# Substitutions in a minibinder against a Betaproteobacteria coiled-coil protein

One phenylalanine stood out on the target, a coiled coil domain-containing protein from Betaproteobacteria: it belonged to an aromatic cluster and met both helices of the 78-residue starting minibinder. All structures were predicted, and every binding outcome was computed from them rather than measured.

Target: MSQRAEYISKMETQLDKLNEKMSSLESAAQEAKEEARQTYKEEMGKLRVKSKGALAKLEELKASTEDSWETMVGDMEKMHDAFTHSFFSFFQVPSSGSGEKSAKAGHSDAPKKA

Starting design: ERERERRRERRRERAAIKARLQRQIRIIQQMIERYERRLEELPEGEEEEREELRFFLNTMREILDILEEQYEFMSELD

That residue was target F91, flanked by F87, F88 and F90. Binder helix 1 ran from target E70 to this cluster, while helix 2 stretched from target K33 to Y7. Each step started from the incumbent, the best design so far.

## Step 1: R to N at position 10

Binder R10, in helix 1, formed a salt bridge with target E70 and rested against V73. The variant's predicted grip was about as tight as before, and the incumbent stayed. Asparagine hydrogen-bonded to the side chain and backbone of target E70, perhaps offsetting the lost contacts.

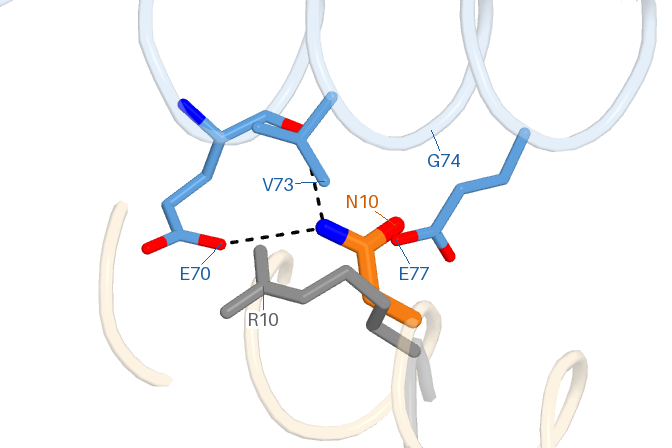
R to N at position 10 near target E70, V73, G74 and E77, with the old side chain gray, the new one orange and target residues blue. These views use one predicted model apiece and draw its polar contacts as dashes; some don't hold up in repeat predictions, and the text doesn't count them.

## Step 2: E to T at position 52, F to Y at position 73

In helix 2, binder E52 touched target K33, and F73 lay against target K10, M11, Q14 and H80. The pair lowered predicted potency and was dropped. Threonine only grazed K33, tyrosine lost H80, and the binder shifted, giving up contacts with target A32 and F90. Either the shorter side chain or the added hydroxyl could have been responsible.

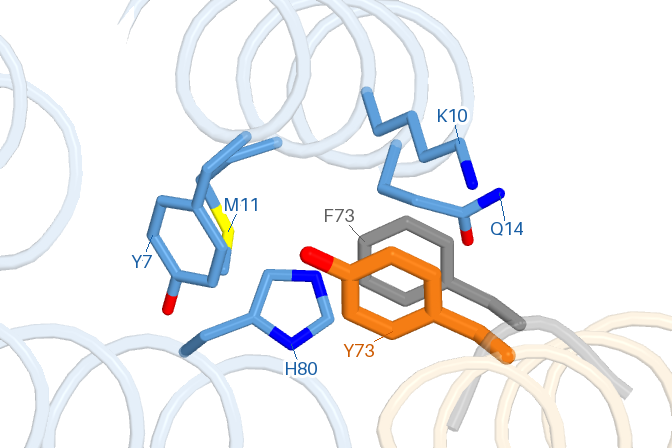
F to Y at position 73, with target Y7, K10, M11, Q14 and H80.

## Step 3: E to D at position 13, I to E at position 63

Binder E13, in helix 1, brushed target K78, while I63, in helix 2, sat against target F87 and F91. With both substitutions, the binder was expected to bind far less tightly, and neither was kept. D13 had no stable partner, E63 merely skimmed target T84 and F88, and the pose moved. Placing a charge against the aromatic cluster was the likely cost, though it was not tested alone.

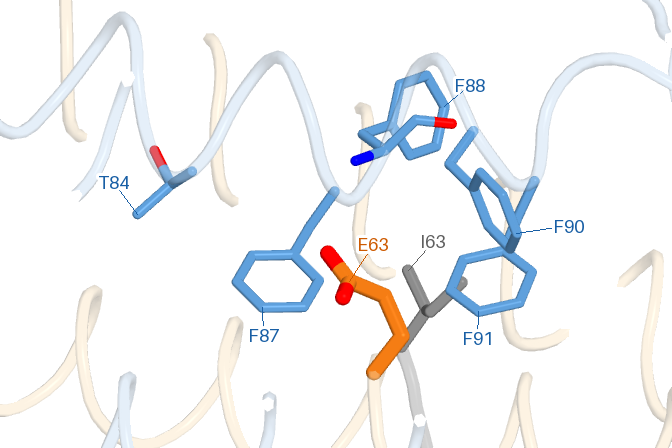
I to E at position 63, with target T84, F87, F88, F90 and F91.

## Step 4: I to L at position 66

Binder I66, in helix 2, contacted target K21 and F87. The modelled grip hardly changed, so isoleucine stayed. Leucine kept both partners and added target L18, but binder D65 lost its salt bridge to K21, possibly an even trade.

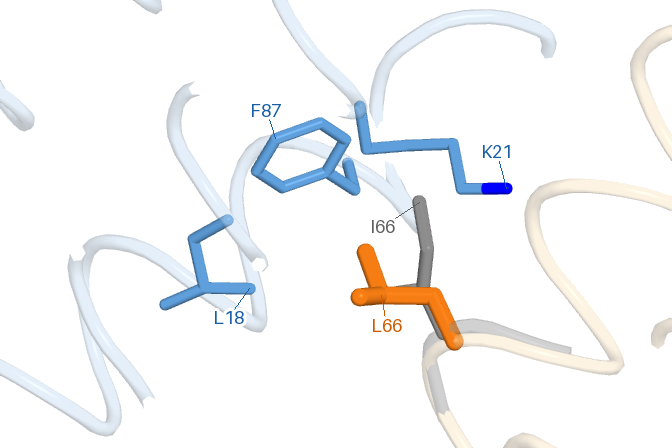
I to L at position 66, with target L18, K21 and F87.

## Step 5: E to Y at position 62, Q to F at position 70

In helix 2, binder E62 paired with target K21, while Q70 lay among target L18, H80 and T84, hydrogen-bonding to H80. The substitutions rendered the binder far less potent in prediction and were discarded. No reliable pose emerged, so contacts could not explain the loss, although two new rings may have crowded the interface.

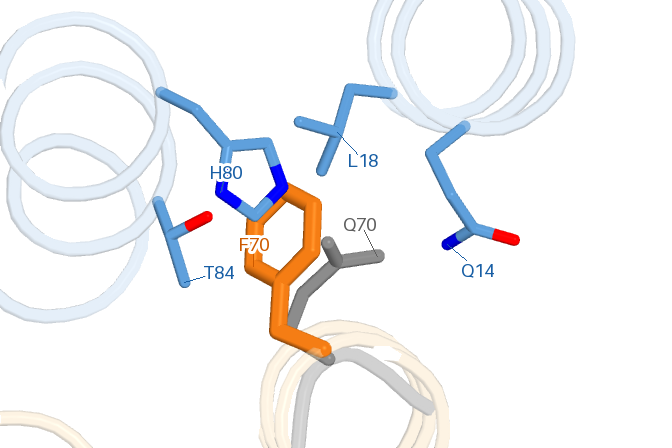
Q to F at position 70, laid onto the incumbent's pose, with target Q14, L18, H80 and T84.

## Step 6: M to Y at position 31

Binder M31, in helix 1, leaned on target F91. With tyrosine, the binder was expected to bind about as tightly, and methionine remained. The ring also met F91, suggesting that either side chain could cover it. Elsewhere, binder I27 reached F91, and E62 exchanged its salt bridge for a hydrogen bond to target S24.

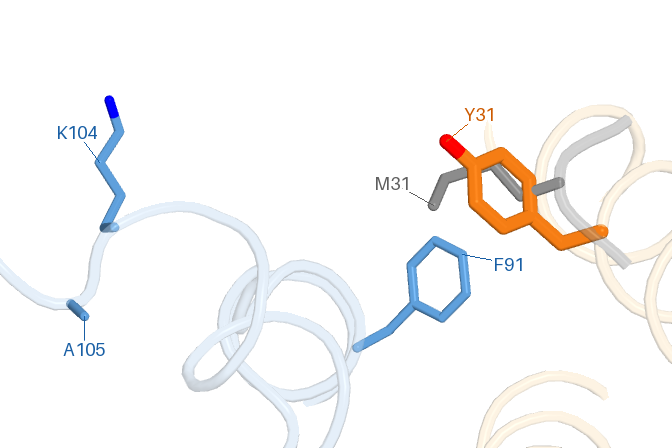
M to Y at position 31, with target F91, K104 and A105.

## Step 7: R to L at position 10

Binder R10 still bridged to target E70 and touched V73. The leucine variant's predicted grip was tighter, and it became the incumbent. L10 kept only V73, while binder E48 lost its salt bridge to target K33 and E69 its packing against target K17. Since polar asparagine had made little difference, a compact nonpolar side chain probably suited the valine better.

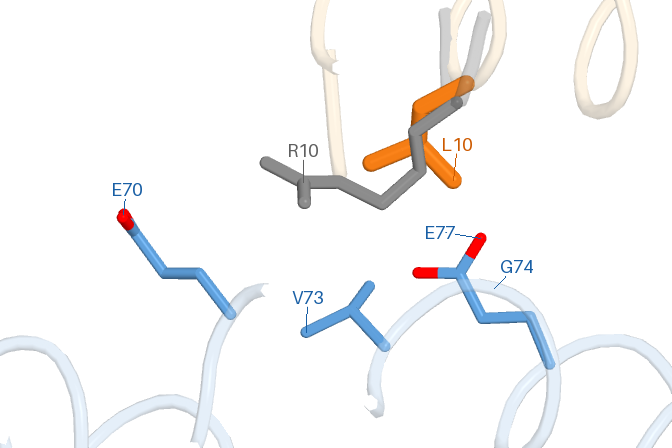
R to L at position 10, with target E70, V73, G74 and E77.

## Step 8: E to R at position 3

Binder E3, early in helix 1, sat near the like charge of target E70. The reversal left predicted potency about the same and was not kept. Arginine did form a salt bridge with E70, but such pairs often contribute little when exposed to water, which may have applied here.

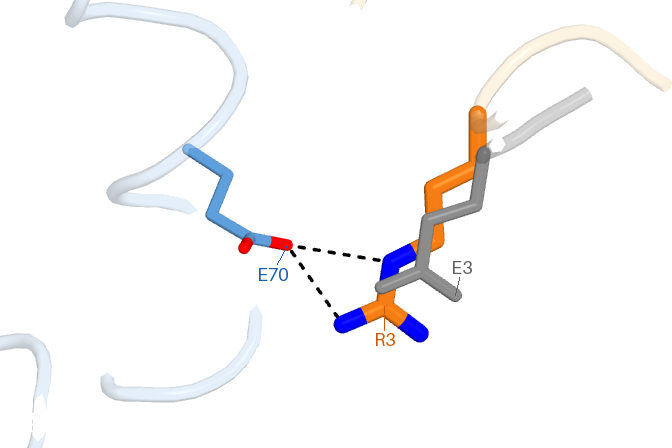
E to R at position 3, with target E70.

## Step 9: T to L at position 59, M to L at position 60

In helix 2, binder T59 grazed target L25 and F90, and M60 rested on target F91. With two leucines, the binder was expected to bind less tightly, so the incumbent stood. L59 reached target Y40, F90 and F91, L60 retained F91, and further contacts appeared elsewhere. These gains did not explain the decline.

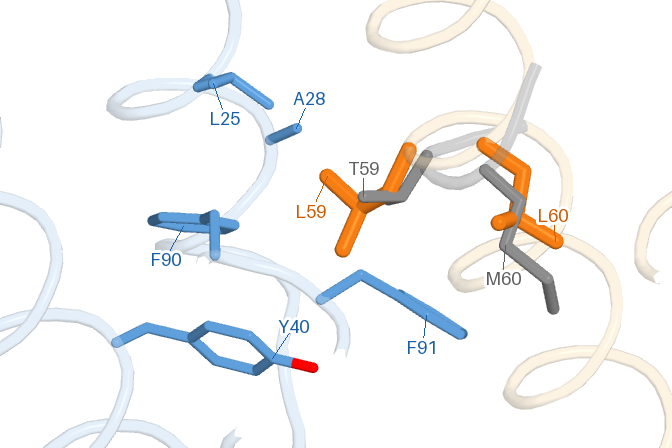
T to L at position 59 and M to L at position 60, with target L25, A28, Y40, F90 and F91.

## Step 10: F to Y at position 56

Binder F56, in helix 2, touched target S98, outside the main site. The computed grip was essentially unchanged, and phenylalanine stayed. Tyrosine only brushed target A36, suggesting a peripheral position.

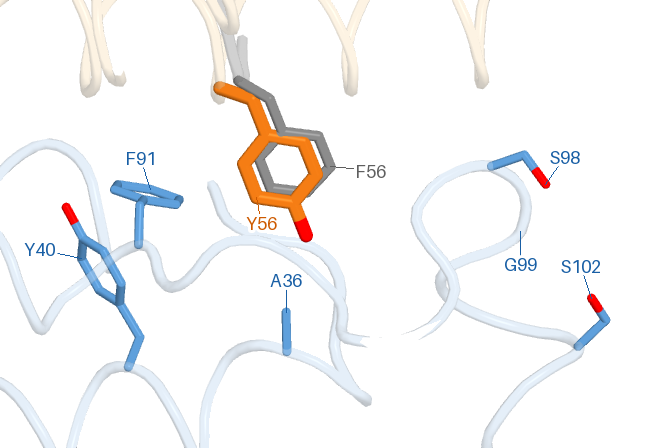
F to Y at position 56, with target A36, Y40, F91 and S98.

## Step 11: E to R at position 52, Q to L at position 70

Binder E52 had a salt bridge to target K33 and a hydrogen bond to S102, while binder Q70 hydrogen-bonded to target H80 and touched T84. Predicted potency fell sharply, and the pair was rejected. The complex could not be modelled with confidence. Repulsion from K33 and loss of a polar partner for H80 were both plausible causes.

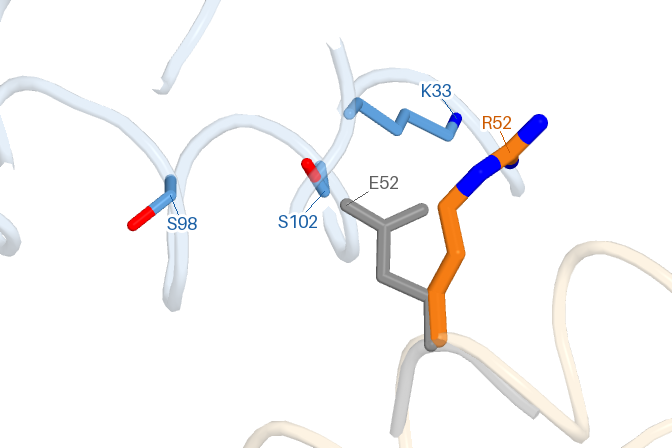
E to R at position 52, laid onto the incumbent's pose, with target K33, S98 and S102.

## Step 12: R to E at position 38, F to N at position 56

Binder R38, in helix 1, skimmed target A103, and F56 again lay against target S98. The variant was expected to bind roughly as tightly and was not adopted. E38 had no lasting contact and N56 scarcely reached target Y40, so neither position seemed to bear much load.

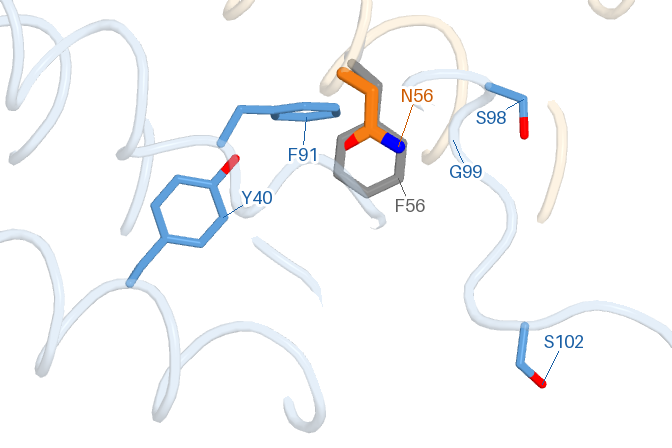
F to N at position 56, with target Y40, F91, S98, G99 and S102.

## Step 13: Q to E at position 24, Q to S at position 70

Binder Q24, in helix 1, hydrogen-bonded to target H85 and lay against F88, while Q70 still met target H80 and T84. The predicted grip tightened, and both substitutions entered the incumbent. E24 preserved its predecessor's contacts, S70 hydrogen-bonded to T84, and binder E48 regained its salt bridge to target K33. A carboxylate may have suited the histidine, or a small hydroxyl the threonine; the effects were not separated.

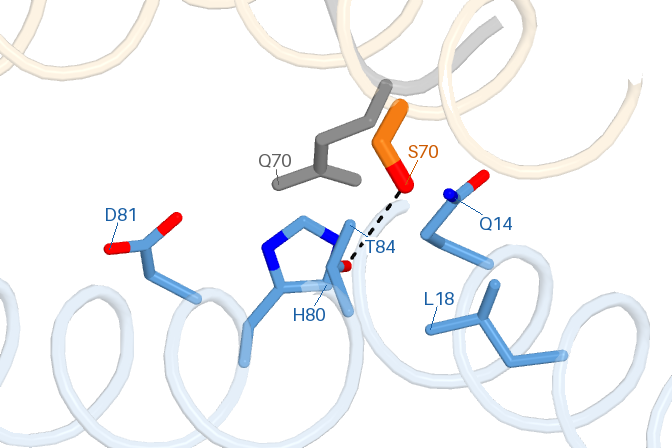
Q to S at position 70, with target Q14, L18, H80, D81 and T84.

## Step 14: R to Y at position 20, E to R at position 76

Binder R20, in helix 1, formed a salt bridge with target D81, and E76, in helix 2, grazed target K10. The pair made the binder far less potent in the model and was abandoned. No dependable pose was available to inspect. Losing the D81 bridge was a reasonable suspect, as was placing a positive charge near K10.

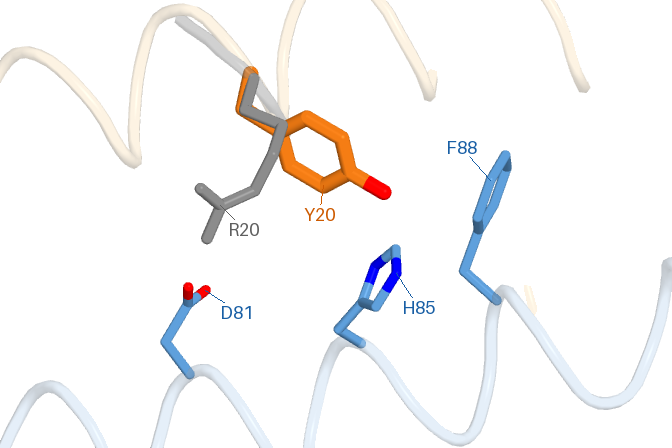
R to Y at position 20, laid onto the incumbent's pose, with target D81, H85 and F88.

## Step 15: M to A at position 60, E to P at position 69

Binder M60 and E69, both in helix 2, touched target F91 and K17 respectively. Binding was expected to be about as tight, and the incumbent remained. Alanine still reached F91 and binder I63 gained target L25, but proline had no steady partner and binder S70 lost target T84. The contacts did not explain this tolerance, particularly as proline usually strains helices.

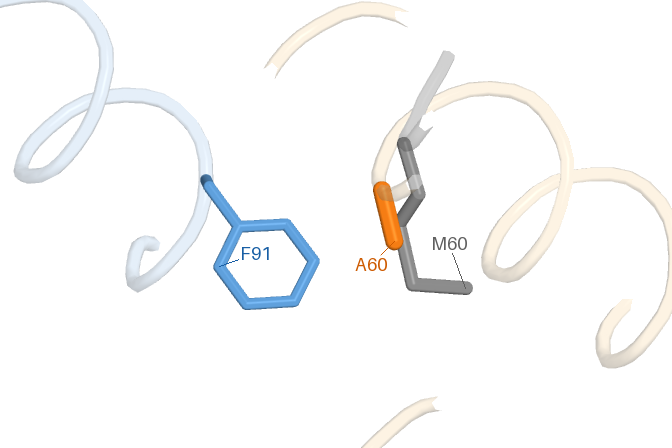
M to A at position 60, with target F91.

## Step 16: E to I at position 62, I to V at position 66

Binder E62 by now only brushed target S24, while I66 contacted target K21 and F87. The variant's predicted grip was tighter, and both substitutions were kept. I62 lay across target K21, S24 and L25, and V66 met target L18, K21, T84 and F87. Binder T59 also settled against L25, and F55 reached target E31. Together the pair probably extended the nonpolar seam along the target helix.

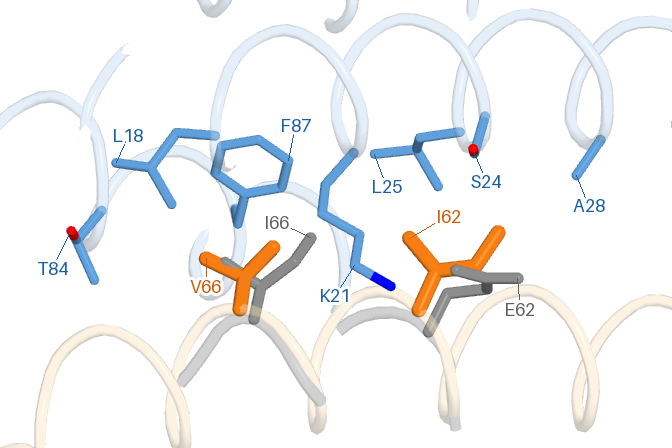
E to I at position 62 and I to V at position 66, with target L18, K21, S24, L25, T84 and F87.

## The final design and what the predictions favored

The best design came from step 16 and was predicted to bind far more tightly than the start. It carried the new residues L10, E24, I62, V66 and S70.

Final design: ERERERRRELRRERAAIKARLQREIRIIQQMIERYERRLEELPEGEEEEREELRFFLNTMRIILDVLEESYEFMSELD

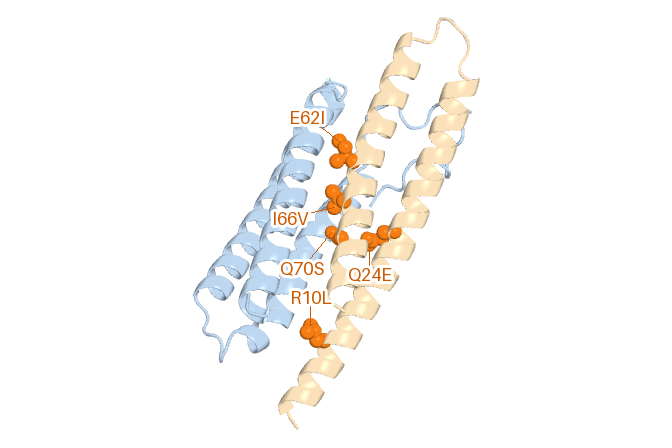
The final complex, with the target pale blue, the binder pale orange and side chains differing from the start as orange spheres.

The predictions favored nonpolar cover for the target's phenylalanine cluster, supplied by binder I27, I28, M31, M60, I63 and L67. They also favored leucine at position 10 beside target V73 and branched aliphatic residues at 62 and 66, tested as a pair. Binder F55 and F73 provided broad aromatic contacts on either side.

Polar residues completed the favored interface: binder R14 and R20 faced target E77 and D81, binder E48 and E52 faced target K33, and the jointly introduced E24 and S70 hydrogen-bonded to target H85 and T84. Binder positions 3, 31, 38 and 56 tolerated the substitutions tried.

The predictions most strongly disfavored variants with a charge at binder position 63, a large nonpolar residue at 70, or loss of R20. Paired leucines at 59 and 60, and T52 with Y73, also lowered predicted binding. Each of these warnings came from a double substitution, so no single change was proved responsible.